How does a small helical protein hold on to a surface where greasy side chains lie among charged ones and exposed backbone? Burying nonpolar groups is favorable, but a polar group stripped of water needs a new partner. This is the problem posed by our site on ketosteroid isomerase.

Target sequence: MLNRKFVEEVFNFLCTDPQPFLERVSNNVHWTVKGTHKMAGEYNSKKDLVERAFAGIGRVLQEGKVMMKIKRILVDGDYAVAEMESICTALNGRRYNNTYCWIVKFENGLITEGTAYVDSALVQQILDENL

Starting minibinder, 64 residues: SNEKYEKMRKAIKKLREGELTPSQRKAVDIILEAVEEGDEDIEEAAKGLPPRDLRFIFFYVNLL

Folding the sequences together gives this model.
Amino acid sequence: MLNRKFVEEVFNFLCTDPQPFLERVSNNVHWTVKGTHKMAGEYNSKKDLVERAFAGIGRVLQEGKVMMKIKRILVDGDYAVAEMESICTALNGRRYNNTYCWIVKFENGLITEGTAYVDSALVQQILDENL
Amino acid sequence: SNEKYEKMRKAIKKLREGELTPSQRKAVDIILEAVEEGDEDIEEAAKGLPPRDLRFIFFYVNLL
Repeated sequence: MLNRKFVEEVFNFLCTDPQPFLERVSNNVHWTVKGTHKMAGEYNSKKDLVERAFAGIGRVLQEGKVMMKIKRILVDGDYAVAEMESICTALNGRRYNNTYCWIVKFENGLITEGTAYVDSALVQQILDENL
Repeated sequence: SNEKYEKMRKAIKKLREGELTPSQRKAVDIILEAVEEGDEDIEEAAKGLPPRDLRFIFFYVNLL
């Protein structure tokens, strides 16, 4: 049912700009960020996700936004798994080459649920060093 | 228009509520003051602010 090529197109937006990716996210998305860093937790809407997650990390990056390199896409039913690496530099010059695994559910062409796994240590480190 | 400025004001306020670098906080405060004063030219208020701070602020304002 879920088309692999469509999923790849959606995630490939993150390589340059999160805005087109976010157009494929439901306004009422349920998003969970795993880990022990200060950005971990539940996000109850797309606006919440943008405010607390995307802008949360973007504020300490020289690029102003996280840009990703897609490593692997897996699709099973309505779910997709995206393994990614960030290719970014923090404001203080520290490389922010983190590793991500996002598991998302699509409904009617939109992401309605997501779970993000990330190396907590590096997230917390760049936040502590640059805020 | 009043609707456009109100939407921008709300977005900037949300961004201000988060943690910011000292440079970002100063830039956000200046831009928010201009927006709250009505039809003040936001481009003029942003004049001289660091381009990196402006890029961050306006990128996320457009997303919020």

All structures and binding verdicts here come from computation, with no experiment behind them. Each step mutates the reference, the best design so far. Mutated residues are always the binder's, and their partners the target's.

Step 1 changes Leu20 to Ile and Tyr60 to Phe. Leu20, in a loop, grazes target Arg59 and Leu131; Tyr60, in helix 4, lies against Phe54 and Ala55 and hydrogen-bonds to the backbone of Phe54 and Gly64. Predicted binding is about the same, so the reference stays. Ile20 remains peripheral, while Phe60, lacking the hydroxyl, gives up both bonds and rests on Glu51 and Ala55.

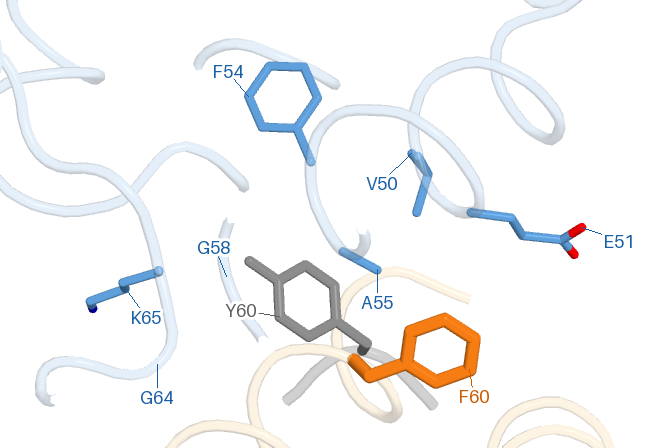
Tyr60 to Phe near target Glu51, Phe54 and Ala55, with the old side chain gray, the new one orange and target residues blue. Each close-up shows one of several predicted models, with close polar atoms joined by dashes; the text goes by what most predictions agree on, which may be fewer bonds.

Step 2 changes Gln24 to Met, in helix 2, and Arg55 to Val, in helix 4. The originals hydrogen-bond to the backbone of target Arg59 and Gln62, respectively. The variant is predicted to underperform the reference. No reliable pose emerges, perhaps because neither new side chain can replace those bonds.

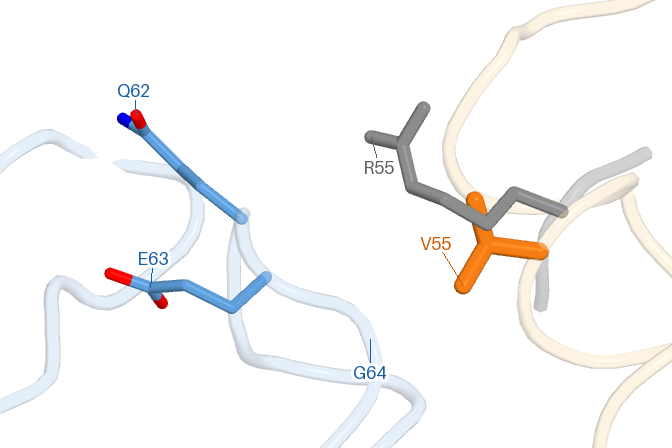
Arg55 to Val near target Gln62, Glu63 and Gly64.

Step 3 takes Tyr60 to Phe alone, removing the hydroxyl from the residue that bonds to target Phe54 and Gly64. The modelled grip is looser, and the pose uncertain. The lost bonds are a plausible cause, though the contacts do not explain why adding Ile20 offsets this in step 1.

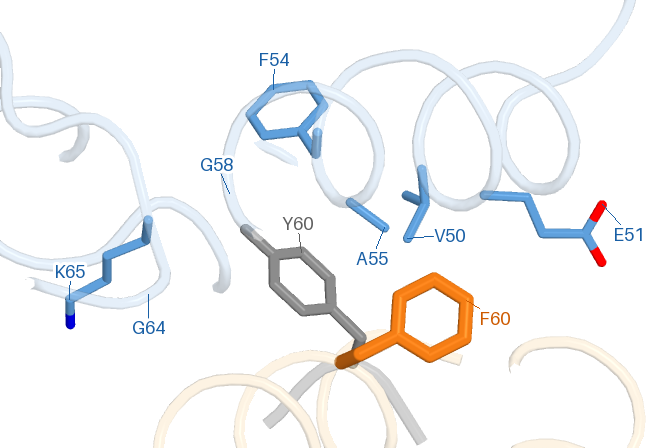
Tyr60 to Phe near target Phe54, Ala55 and Gly64.

Step 4 changes Tyr60 to Gln and Leu64 to Glu. Besides the tyrosine's contacts, this concerns the binder's terminal leucine, which touches target Val50 and Glu51 and makes a backbone hydrogen bond with Lys47. The variant is a weaker predicted binder, with no dependable pose. Lost nonpolar surface, or repulsion from Glu51, may be responsible.

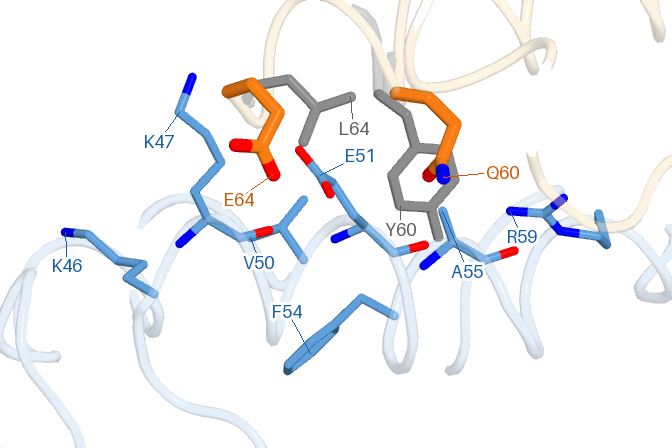
Tyr60 to Gln and Leu64 to Glu, laid onto the earlier pose, near target Val50, Glu51 and Phe54.

Step 5 changes Gln24 to Trp and Leu63 to His. Gln24 bonds to target Arg59; Leu63, in helix 4, nestles against Gln19, Leu22 and Val50. In the model the variant performs on par with the reference, which is retained. But it docks differently, with Trp24 on target Phe6, Arg24 and Gly109, and His63 at Met1. A similar outcome need not mean the same interface.

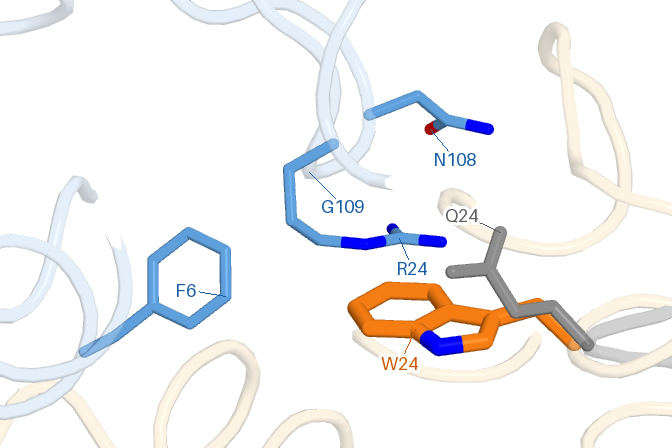
Gln24 to Trp, with the old binder laid onto the new pose, near target Phe6, Arg24 and Gly109.

Step 6 changes Glu19 to Asn. This loop glutamate forms a salt bridge with target Lys38, makes a backbone hydrogen bond with Arg59 and touches Leu131. Predicted binding is weaker, and the binder cannot be placed with confidence. Shorter and neutral, asparagine probably fails to replace the charge pairing.

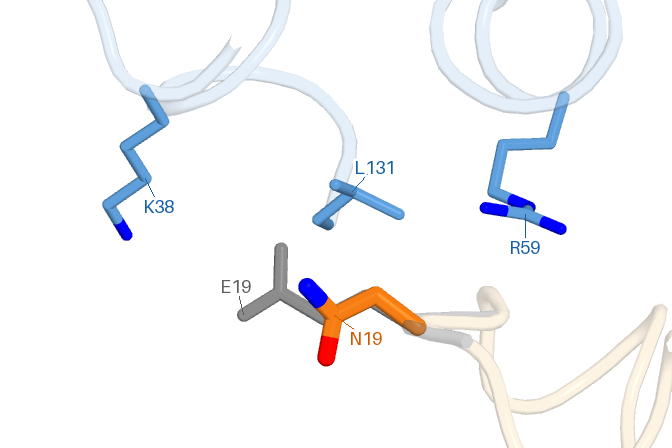
Glu19 to Asn near target Lys38, Arg59 and Leu131.

Step 7 changes Arg52 to Gln and Phe59 to Asn, both in helix 4. Arg52 leans on target Gln62 and Leu91, and Phe59 on Pro18 and Lys65. The pair is predicted to outperform the reference and replaces it. Gln52 keeps the same neighbors, while Asn59 still touches Lys65 and bonds to the backbone of Glu63. An amide may suit this exposed backbone, though either mutation could supply the gain. Meanwhile, binder Leu63 reaches Pro18, and Tyr60 loses both backbone bonds.

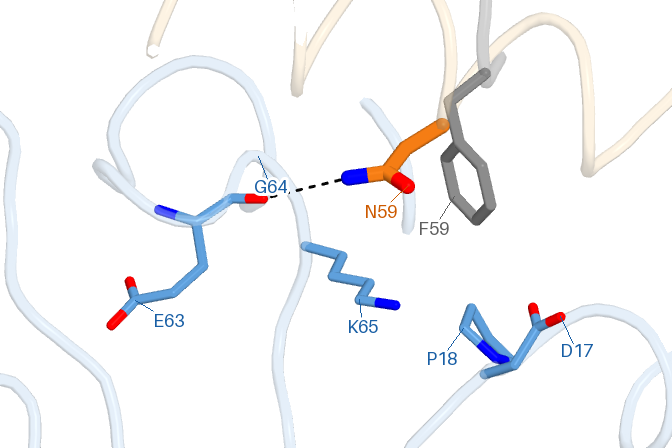
Phe59 to Asn near target Pro18, Glu63 and Lys65.

Step 8 changes Tyr60 to Phe and Asn62 to Ser. Tyr60 now rests only on target Ala55; Asn62, in the same helix, bonds to Asp17 and touches Gln19. The modelled grip is tighter, and this becomes the reference. Phe60 spreads over Val50, Glu51 and Ala55, while Ser62 just brushes Gln19. Unlike in step 3, the hydroxyl has no bonds to lose, which may explain the reversal, although Ser62 could also contribute.

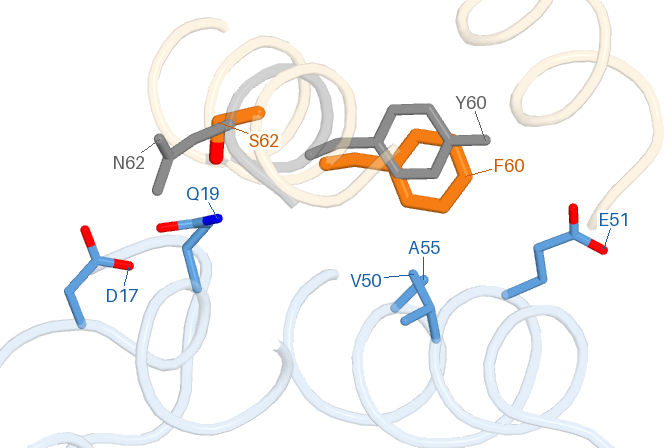
Tyr60 to Phe and Asn62 to Ser near target Asp17, Gln19, Val50 and Ala55.

Step 9 changes Glu19 to Ser and Phe56 to Tyr. Glu19 pairs with target Lys38; Phe56, in helix 4, covers Ala55, Gly58 and Arg59. The variant is a far weaker predicted binder, with no trustworthy pose. Losing the salt bridge is one suspect, and the added hydroxyl another.

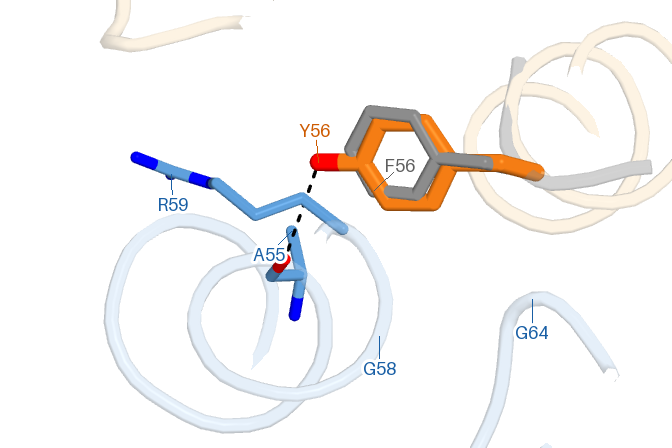
Phe56 to Tyr near target Ala55, Gly58 and Arg59.

Step 10 changes Lys14 to Glu and Leu63 to Ile. Lys14, in helix 1, forms a salt bridge with target Glu51; Leu63 contacts Pro18, Gln19, Leu22 and Val50. Computed performance is level with the reference, which stays. Glu14 pairs with Lys47 but sits near the like charge of Glu51, and Ile63 adds Phe54. Gains and losses may cancel.

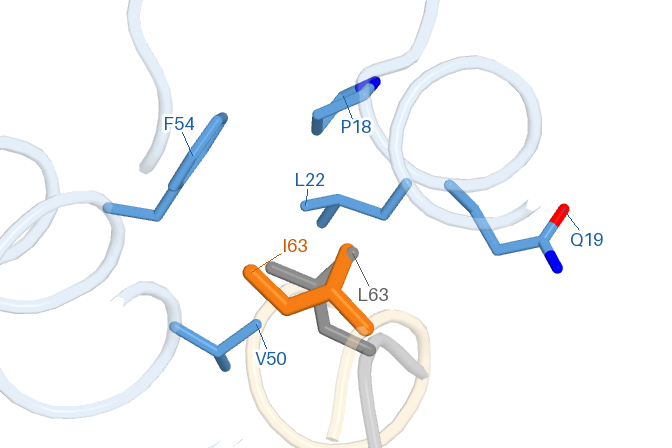
Leu63 to Ile near target Pro18, Leu22, Val50 and Phe54.

Step 11 changes Thr21 to Tyr and Leu63 to Trp. Thr21, in a loop, skims target Arg59, Leu91, Asn130 and Leu131; Leu63 occupies the patch around Leu22. Predicted binding is far weaker. Yet Tyr21 settles on Leu91, Asn130 and Leu131, bonding to the Asn130 backbone, and Trp63 adds Phe54, Lys65 and a hydrogen bond to Asp17. These contacts do not explain the loss.

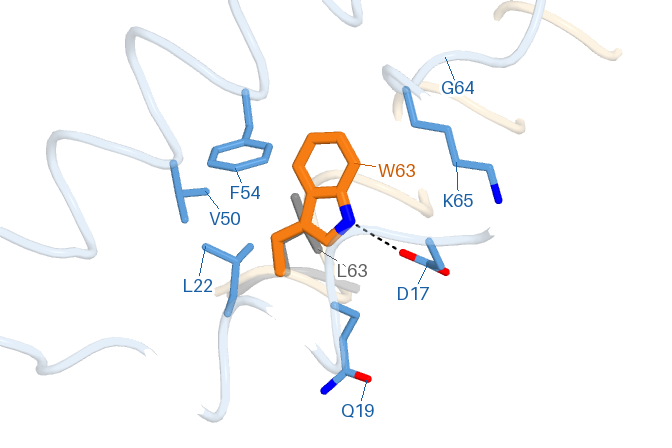
Leu63 to Trp near target Asp17, Leu22, Phe54 and Lys65.

Step 12 changes Lys14 to Ser and Asn59 to Phe. Lys14 pairs with target Glu51, and Asn59 bonds to the Glu63 backbone. The variant is computed to fall far below the reference. Ser14 offers Glu51 only a hydrogen bond, while Phe59 returns to Pro18 and Lys65, and binder Leu63 loses Pro18. Giving up the backbone bond may matter, consistent with step 7, but so may the salt bridge.

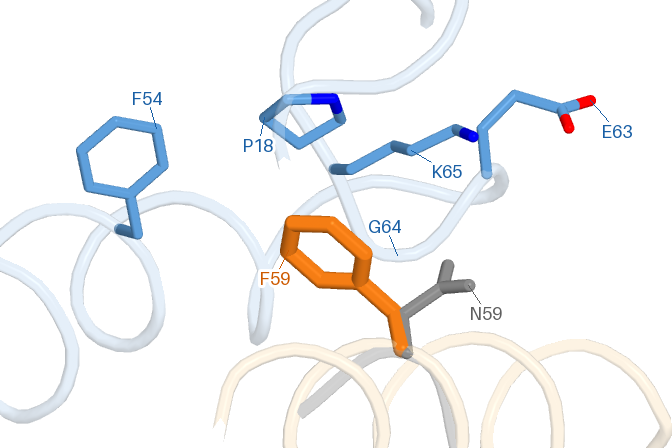
Asn59 to Phe near target Pro18, Glu63 and Lys65.

Step 13 changes Phe56 to His and Leu64 to Phe. Phe56 lies across target Ala55, Gly58 and Arg59, and Leu64 touches Val50. The predicted grip is much looser, and the pose unresolved. Histidine may be too polar for its patch, or phenylalanine too bulky at the terminus.

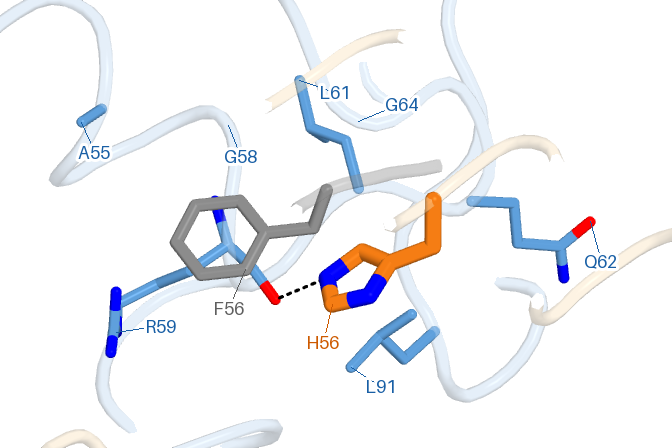
Phe56 to His near target Ala55, Gly58 and Arg59.

Step 14 changes Glu19 to Trp and Arg55 to Ser. Glu19 engages target Lys38 and Arg59; Arg55 bonds to the Gln62 backbone and touches Glu63. The variant is a much weaker binder in the model, with no convincing placement. Removing two charged anchors together is the likely cost.

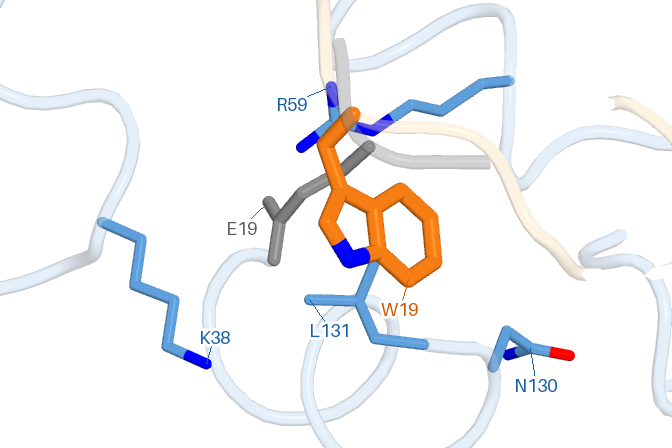
Glu19 to Trp near target Lys38, Arg59 and Leu131.

Step 15 takes Leu63 to Trp alone, where leucine contacts target Pro18, Gln19, Leu22 and Val50. The variant is predicted to perform better and becomes the reference. Trp63 keeps those neighbors, reaches Phe54 and Lys65, and hydrogen-bonds to Asp17. Indole seems to suit a broad nonpolar patch with an acid at its rim. This also implicates Tyr21 in the loss at step 11.

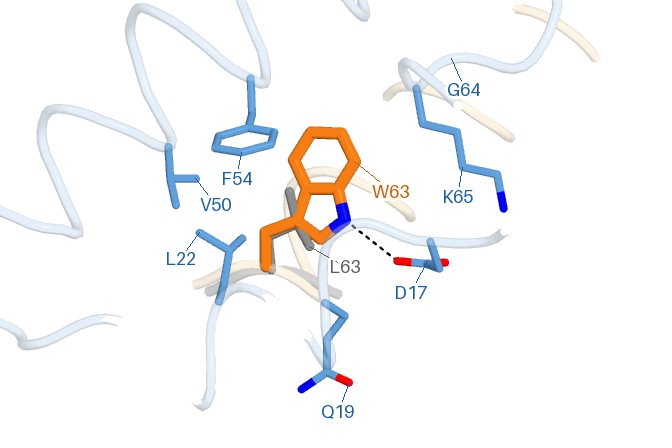
Leu63 to Trp near target Asp17, Leu22, Val50 and Phe54.

Step 16 changes Phe56 to Tyr, at a ring that covers target Ala55, Gly58, Arg59 and Gly64. Predicted binding is weaker. Tyr56 keeps that packing and bonds to the Ala55 backbone, and binder Glu19 gains a salt bridge with Arg59. The contacts offer no clear explanation; burying the hydroxyl may cost more than its bond repays.

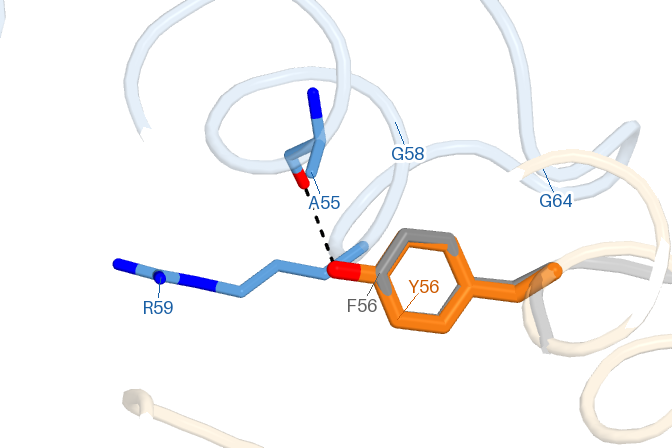
Phe56 to Tyr near target Ala55, Gly58, Arg59 and Gly64.

Step 17 changes Gln52 to Lys and Arg55 to Glu. Gln52 lightly touches target Gln62 and Leu91; Arg55 bonds to the Gln62 backbone and now forms a salt bridge with Glu63. The variant is predicted to underperform the reference badly, and yields no credible pose. Glu55 would face a like charge, a probable cause, though Lys52 is not tested separately.

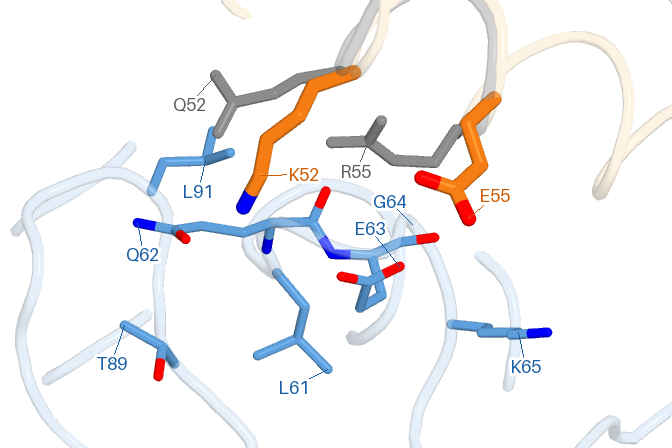
Arg55 to Glu and Gln52 to Lys, laid onto the earlier pose, near target Gln62, Glu63 and Leu91.

The best design overall comes from step 15 and carries Gln52, Asn59, Phe60, Ser62 and Trp63. It is predicted to bind far better than the start, with a confidently modelled interface.

Final sequence: SNEKYEKMRKAIKKLREGELTPSQRKAVDIILEAVEEGDEDIEEAAKGLPPQDLRFIFNFVSWL

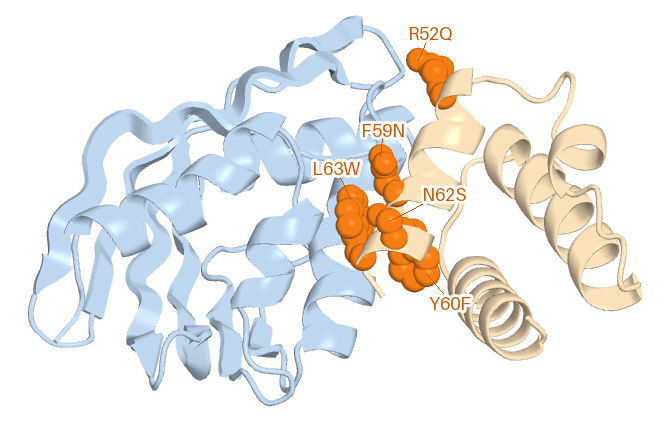
The final complex, with the target pale blue, the binder pale orange and side chains that differ from the start as orange spheres.

What does this target want? The predictions favor an aromatic face on binder helix 4: Phe56 over target Ala55 and Gly58, Phe60 over Val50 and Ala55, and Trp63 spanning Pro18, Leu22 and Phe54 while bonding to Asp17. Binder Leu64 adds a nonpolar contact with Val50.

Around that face, they favor matched polar partners. Binder Glu19 pairs with target Lys38, Arg55 with Glu63, and Lys14 with Glu51, though position 14 appears more flexible. The amides of binder Gln24 and Asn59 meet target backbone, at Arg59 for the first and at Glu63 and Gly64 for the second. Evidence from single mutations is clearest for binder Glu19, Phe56 and Trp63.

The predictions disfavor losing the acid at binder position 19, putting a hydroxyl on the ring at 56 or tyrosine at 21, and, on paired evidence only, replacing Arg55. Extra contacts alone do not ensure better predicted binding, and the choice between Tyr and Phe at position 60 depends on the rest of the binder.